# A Three-Helix Minibinder Against a Bacterial ACT Domain Protein

A tyrosine projects from a helix of the target, a bacterial ACT domain-containing protein, offering both an aromatic face and a hydroxyl group. The site extends from this helix to strands bearing a mixture of hydrophobic and polar side chains.

Target sequence: MNNRFIMTAFGKDRVGIVADVTRLLYEYDCNLEDTTMNMLSDEFTLNLLFSSKEDDLVEPLSRECRRLELEKGISAFVRQLPDSDHVKANGFKDCTLHVECLDQVGIVYKTSRFLAENNLNIVHLNSTSRFSPESGDKIHCMDIHIQIPEGRSLDQIEDDLGVMADELQVDISMSRQSEA

Starting binder, 74 residues: SPNNKPLTDDDKYFMEKFFKFADLVRKEKDPEKKEKAILALLQTAIAFPIISGNISGFKELLDEVEKLIEDLKQ

In silico complex, binder last:
């Protein structure tokens, strides 16, 4: 099936860093699903979500991360994401939290703190923005991908998120993956 | 919970790199660049419990992000 991975990398920015990472993904038959890169001064941070149909990629990818450090000075860390469990298999679900707000960093932080305090498995965060046609305000739209452990009530988690969203005066909703 | 394994040397190295980048973000004067970088650090912090299985370290990274958010709001 599709195996999912996350990689985080730090280092000095230079021409070719994206190409080096992209070539690595190509060589291991990986599909890049999401990427976030930020640069300040001559330093970068890079987060990748990617997948492959190949089994047992953690060890080869870890060797590539060591090579990146030794040869390119790129500190890269890779892990395979836990298997996605659907309701029928283990009662375990992939869910996405959709958050819309004006105070992006504050609300992303508070949402992330909530997830950490509740020991919810966090997979990745995506962020986009749009402008309100009515006010011209920049509205941040964020998707936080999480896994709900077996035995946890999705309804209770959604209720708790609703309480938090009301306290913060933001819109938070949860999308549950279906099997169709 | 599988999210509280002891820190390995690699986990400590990840945290070292995270805090080094966070120091650059603290020094950034352009509020739009700083805000973008704080979001990138949040995404990086979210990766940590997956990579390490350590929730205490994750909370430590989030504490640093909180300080940066407070700096941004000045």
């Amino acid at each position: 099936m599709n195996n999912r991975f996350i990689m985080t990398a730090f280092g000095k920015d230079r021409v070719g860093i994206v190409a080096d990472v992209t070539r690595l993904l190509y060589e291991y038959d990986c599909n890049l699903e999401d990427t976030t890169m930020n640069m300040l001064s001559d330093e970068f941070t890079l987060n990748l979500l990617f997948s492959s149909k190949e089994d047992d990629l953690v060890e080869p990818l870890s060797r590539e991360c060591r090579r990146l450090e030794l040869e390119k000075g790129i500190s890269a860390f890779v892990r395979q994401l836990p298997d996605s469990d659907h309701v029928k298999a283990n009662g375990f679900k992939d869910c996405t939290l959709h958050v819309e707000c004006l105070d992006q960093v504050g609300i992303v932080y508070k949402t992330s703190r909530f997830l950490a305090e509740n020991n919810l498995n966090i997979v990745h965060l995506n962020s986009t923005s749009r402008f309100s046609p009515e006010s011209g305000d920049k509205i941040h739209c964020m998707d936080i991908h999480i896994q709900i452990p077996e035995g946890r009530s999705l309804d209770q988690i959604e209720d708790d998120l609703g309480v938090m969203a009301d306290e913060l005066q933001v819109d938070i909703s949860m999308s549950r993956q279906s099997e169709a | 919970s599988p999210n509280n394994k002891p820190l390995t040397d690699d986990d400590k190295y990840f945290m070292e790199k995270f805090f080094k980048f966070a120091d650059l973000v603290r020094k950034e004067k352009d509020p739009e660049k700083k805000e973008k970088a704080i979001l990138a650090l949040l995404q990086t912090a979210i990766a940590f419990p997956i990579i390490s299985g350590n929730i205490s370290g994750f909370k430590e990274l989030l504490d640093e992000v909180e300080k940066l958010i407070e700096d941004l709001k000045q």

All structures and binding outcomes here are computed rather than measured. Each variant is compared with the parent sequence, the best design so far. Mutated residues belong to the binder, and the partners they contact belong to the target.

## 1. T44R/I69V

T44R/I69V is predicted to weaken binding severely. In the parent, Thr44 of helix 2 rests on target Phe10 and hydrogen-bonds to Thr45 and Asn47, while Ile69 of helix 3 meets Val105 and Tyr109. The variant yields no reliable complex. Arginine may be too large for the threonine's niche, although either mutation could contribute.

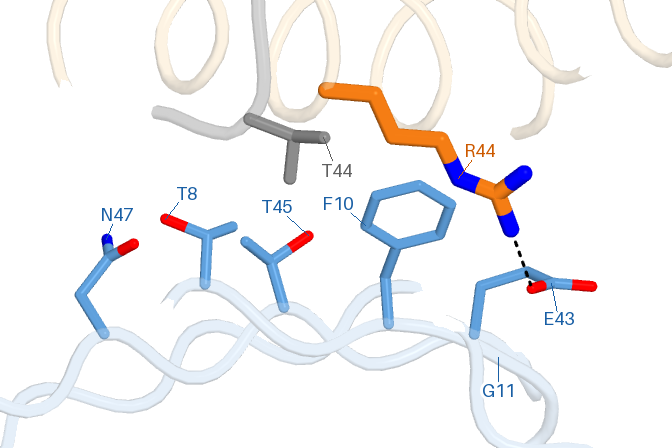
T44R near Phe10, Thr45 and Asn47, with the old side chain gray, the new one orange and target residues blue. Here and below, any dashes link polar atoms that lie close in one sampled model; the description keeps to bonds found in a majority of the models.

## 2. F14M/K59Y

F14M/K59Y leaves predicted binding about the same. In helix 1, Met14 keeps the phenylalanine's contacts with target Thr8 and Phe77 but loses Phe10. In helix 3, Tyr59 gives up the lysine's salt bridge to Glu117 and hydrogen-bonds to the Ala116 backbone. The starting design remains the parent.

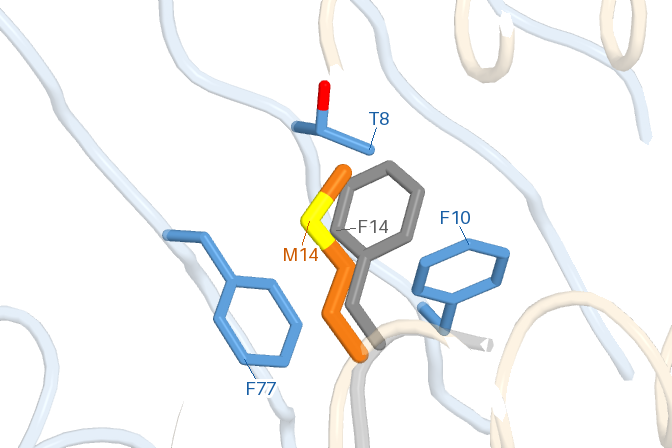
F14M beside target Thr8, Phe10 and Phe77.

## 3. L39I/L62F

With L39I/L62F, predicted binding hardly moves, and the parent stands. Ile39 retains target Gln104 and Val108 and adds Val105. Phe62 lies against Tyr109, Ser112 and Arg113, as leucine does. Both positions seem to accept a different hydrophobic shape.

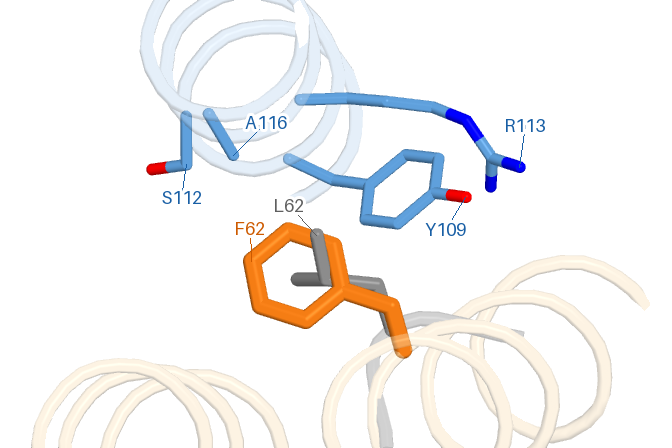
L62F with target Tyr109, Ser112 and Arg113.

## 4. K36E/I55M

K36E/I55M is a better predicted binder and becomes the parent sequence. Residue 36 only grazes target Asn38, whichever charge it carries. In helix 3, Ile55 scarcely reaches Ala116 and Asn119, whereas Met55 settles against both. Methionine's longer reach plausibly explains the gain, though the mutations are not tested separately.

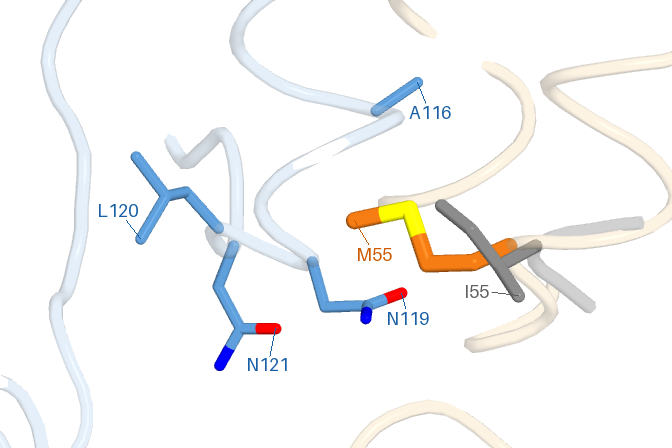
I55M near target Ala116 and Asn119.

## 5. A37Y/I50V

A37Y/I50V is predicted to bind worse and is dropped. Tyr37 gains contact with target Leu40 and a hydrogen bond to the Met39 backbone. Ile50, in helix 2, nestles among Ile6, Leu81, Ile122 and Val123, but the shorter valine touches only Asn121. Withdrawal from this hydrophobic cluster is a likely cost.

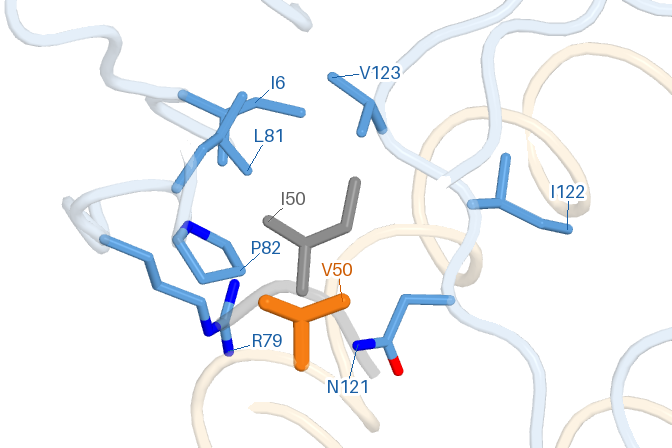
I50V with target Ile6, Leu81, Asn121, Ile122 and Val123.

## 6. Q43K/P49E

Q43K/P49E is predicted to strengthen binding, and both mutations join the parent sequence. Lys43 lies on target Thr36, as glutamine does. Pro49 has no consistent partner, whereas Glu49 hydrogen-bonds to the Ile122 backbone. Removing proline may also favor helix 2, but neither mutation can be credited alone.

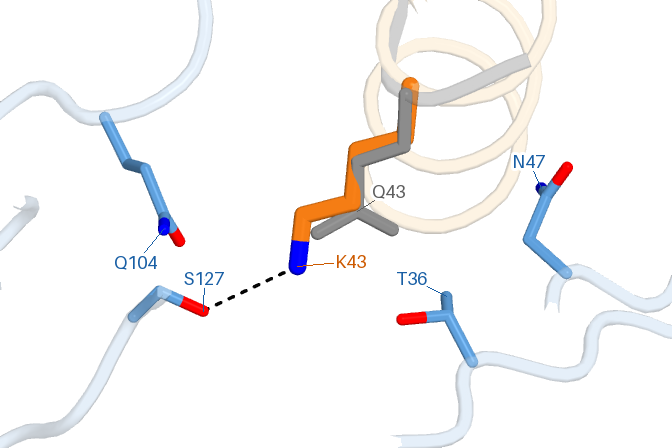
Q43K beside target Thr36.

## 7. E36L/L42S

E36L/L42S makes no appreciable difference to predicted binding and is not kept. Residue 36 still only brushes target Asn38. Ser42 gives up the leucine's packing on Val108 and Tyr109, retaining a faint touch on Val108. Nearby, binder Ile38 and Leu39 pick up Val105 and Val108, perhaps compensating.

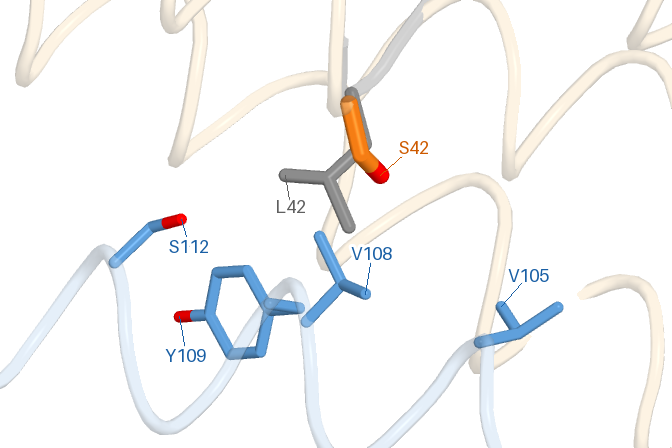
L42S facing target Val108 and Tyr109.

## 8. Y13L/K43R

Y13L/K43R is predicted to bind about as well as the parent, which stays. Leu13 loses the tyrosine's hydrogen bonds to target Glu69 and Ser75, keeping only Phe77. Arg43 adds a salt bridge to Asp34 and hydrogen bonds to Thr36 and Ser127. The changes may cancel, or both may matter little.

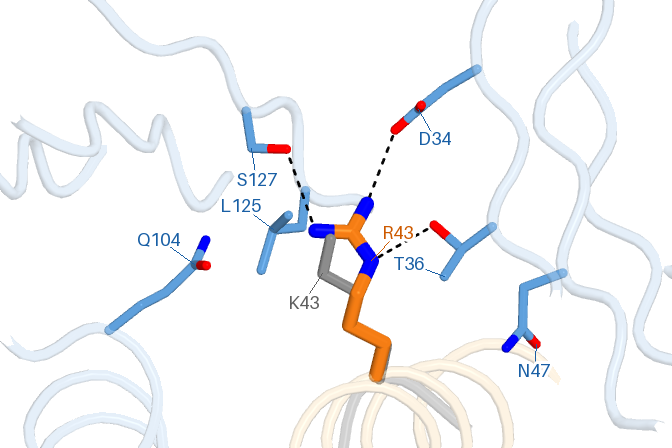
K43R among target Asp34, Thr36 and Ser127.

## 9. A37S/I50L

Predicted binding holds level with A37S/I50L, so the parent is retained. Ser37 keeps the alanine's contact with target Leu40 and hydrogen-bonds to Asn38. Leu50 preserves Ile6, Ile122 and Val123 and adds Leu81 and His124. Unlike valine, leucine appears large enough to occupy this cluster.

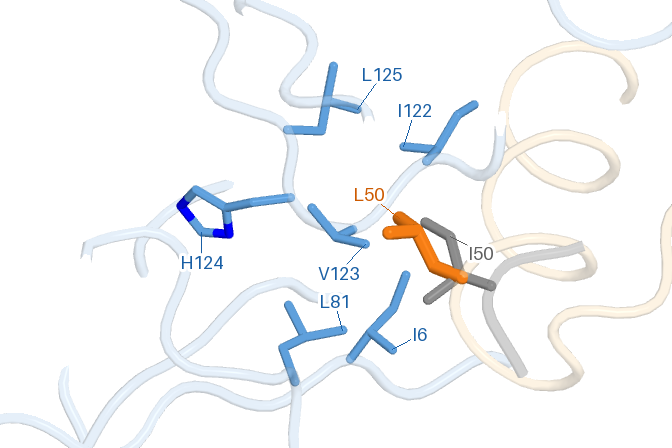
I50L with target Ile6, Leu81, Ile122, Val123 and His124.

## 10. Y13H/L62N

Y13H/L62N is a poorer predicted binder and is set aside. His13 preserves the hydrogen bonds to target Glu69 and Ser75. Asn62 trades the leucine's packing on Tyr109, Ser112 and Arg113 for a hydrogen bond to Ser112. Since phenylalanine is tolerated at 62, lost nonpolar coverage there is the likelier cause.

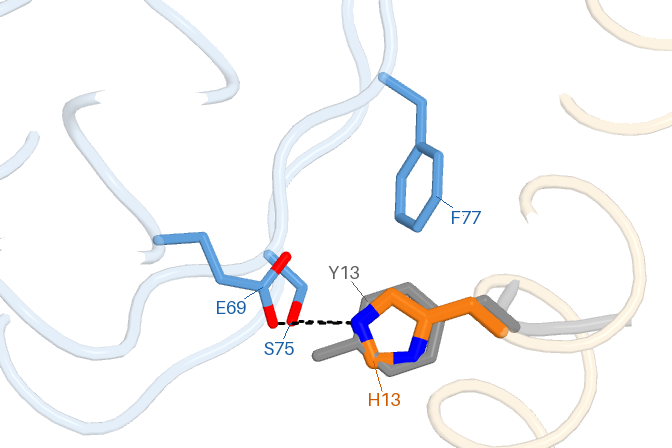
Y13H beside target Glu69, Ser75 and Phe77.

## 11. L42W/I50L

The L42W/I50L pair is predicted to weaken binding, leaving the parent in place. Trp42 leaves target Tyr109, reaches Leu125 and Met142, and hydrogen-bonds to Ser112 and the Val108 backbone. Leu50 stays in its cluster, but residues 49 and 50 lose their hydrogen bonds to Ile122 and Arg79, respectively. Because variant 9 tolerates I50L, tryptophan's bulk is suspect despite its added contacts.

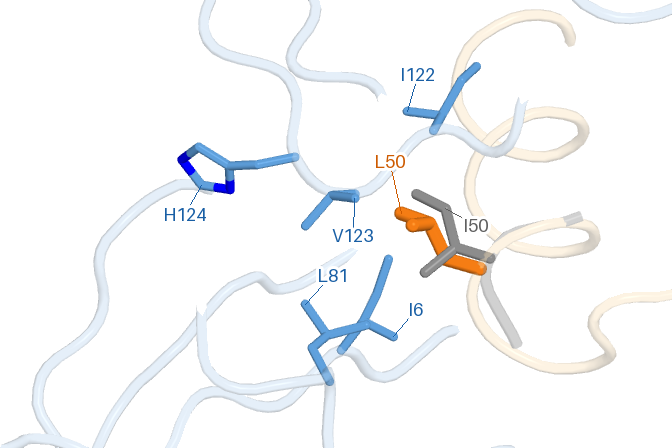
I50L amid target Ile6, Leu81, Ile122 and Val123.

## 12. Y13L/K59L

Y13L/K59L neither strengthens nor weakens predicted binding appreciably, and is not adopted. Leu13 again touches only target Phe77. Leu59 keeps Ala116 and exchanges Glu117 for Arg113. With no Arg43 to compensate this time, the tyrosine's hydrogen bonds look dispensable.

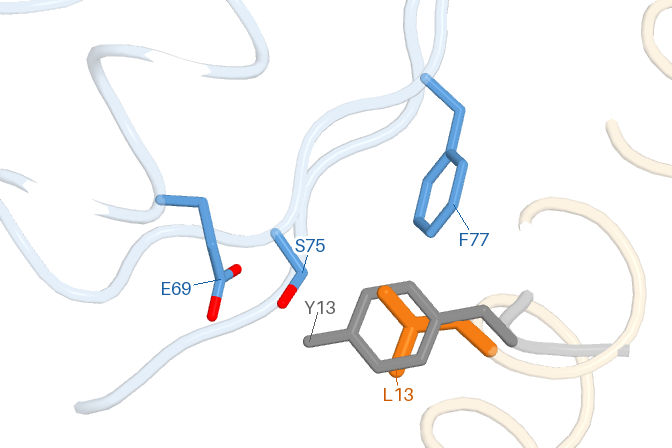
Y13L near target Glu69, Ser75 and Phe77.

## 13. E49K/M55F

For E49K/M55F, predicted binding is essentially unchanged, as is the parent. Lys49 hydrogen-bonds to target Asn121 instead of the Ile122 backbone. Phe55 keeps Ala116 and Asn119 and adds Leu120. Position 49 apparently accepts either charge, and position 55 an aromatic ring.

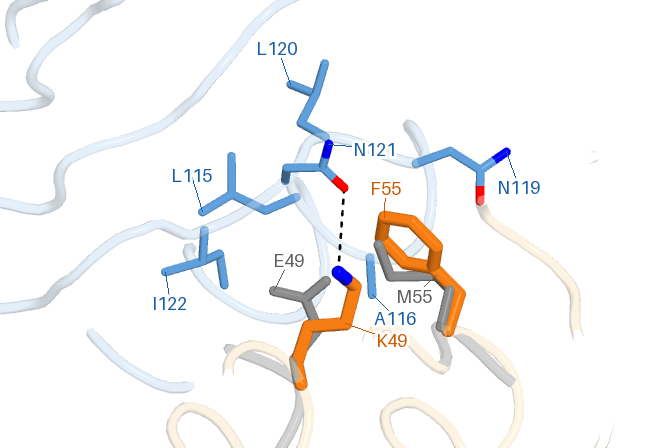
M55F and E49K with target Ala116, Asn119, Leu120, Asn121 and Ile122.

## 14. F14G/E66A

The F14G/E66A variant is predicted to bind worse and is discarded. Gly14 all but abandons the phenylalanine's packing on target Thr8, Phe10 and Phe77, and glycine also tends to destabilize helices. Ala66 still touches Tyr109 but loses the glutamate's hydrogen bond to it. Either loss could account for the decline.

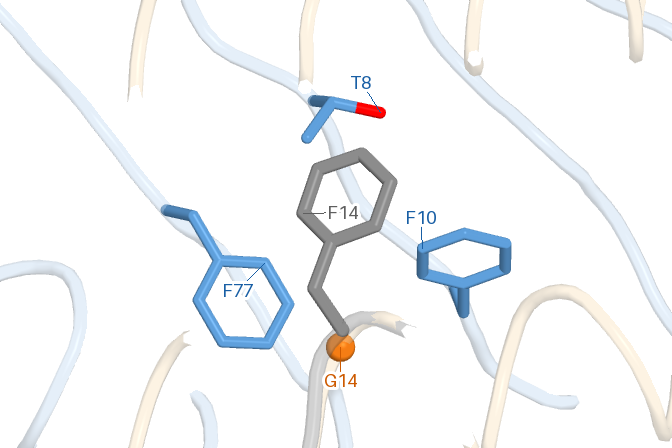
F14G facing target Thr8, Phe10 and Phe77.

## 15. L42Q/E49N

L42Q/E49N is a comparable predicted binder and does not replace the parent. Gln42 maintains packing on target Val108 and Tyr109 while hydrogen-bonding to the helix backbone, including that of Val105. Asn49 keeps the bond to the Ile122 backbone, which evidently needs no charge.

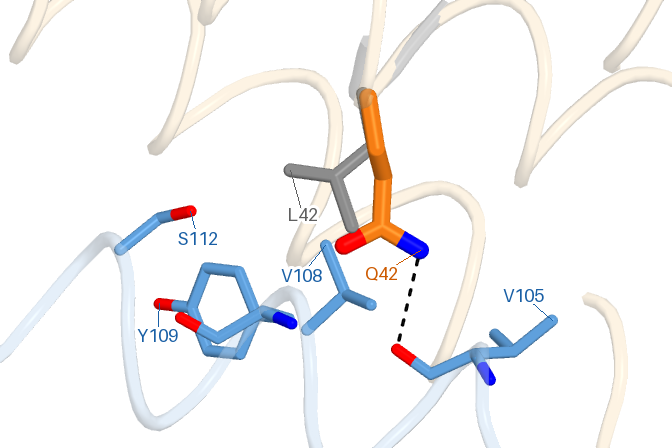
L42Q against target Val105, Val108 and Tyr109.

## The final design

The best design is variant 6, carrying K36E/Q43K/P49E/I55M. It is predicted to bind far better than the starting design, with a confidently modelled interface.

Final sequence: SPNNKPLTDDDKYFMEKFFKFADLVRKEKDPEKKEEAILALLKTAIAFEIISGNMSGFKELLDEVEKLIEDLKQ

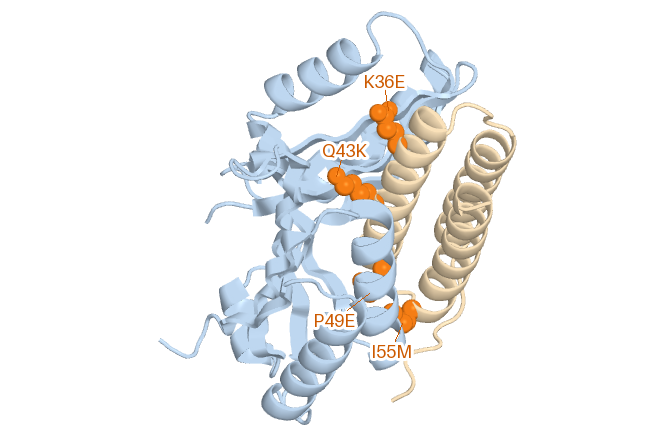
The final complex, with the target pale blue, the binder pale orange and side chains that differ from the start as orange spheres.

## What the target wants

Because mutations come in pairs, preferences at single positions are inferences. The predictions favor nonpolar coverage of three target surfaces. Binder position 14 suits phenylalanine or methionine over Thr8 and Phe77. Position 50 suits isoleucine or leucine among Ile6, Ile122 and Val123. Along the Tyr109 helix, position 62 suits leucine or phenylalanine, and position 55 methionine or phenylalanine.

Binder Thr44, Glu66 and Ile69 are best retained, and position 49 accepts several polar side chains in place of proline. Binder Phe21 and Ile51 also make broad contacts but are untested. Positions 13, 36, 43 and 59 allow some variety.

The predictions caution against shrinking residues 14 or 50, placing a small polar group at 62, or adding bulk at 37, 42 or 44. Extra hydrogen bonds alone do not reliably improve predicted binding.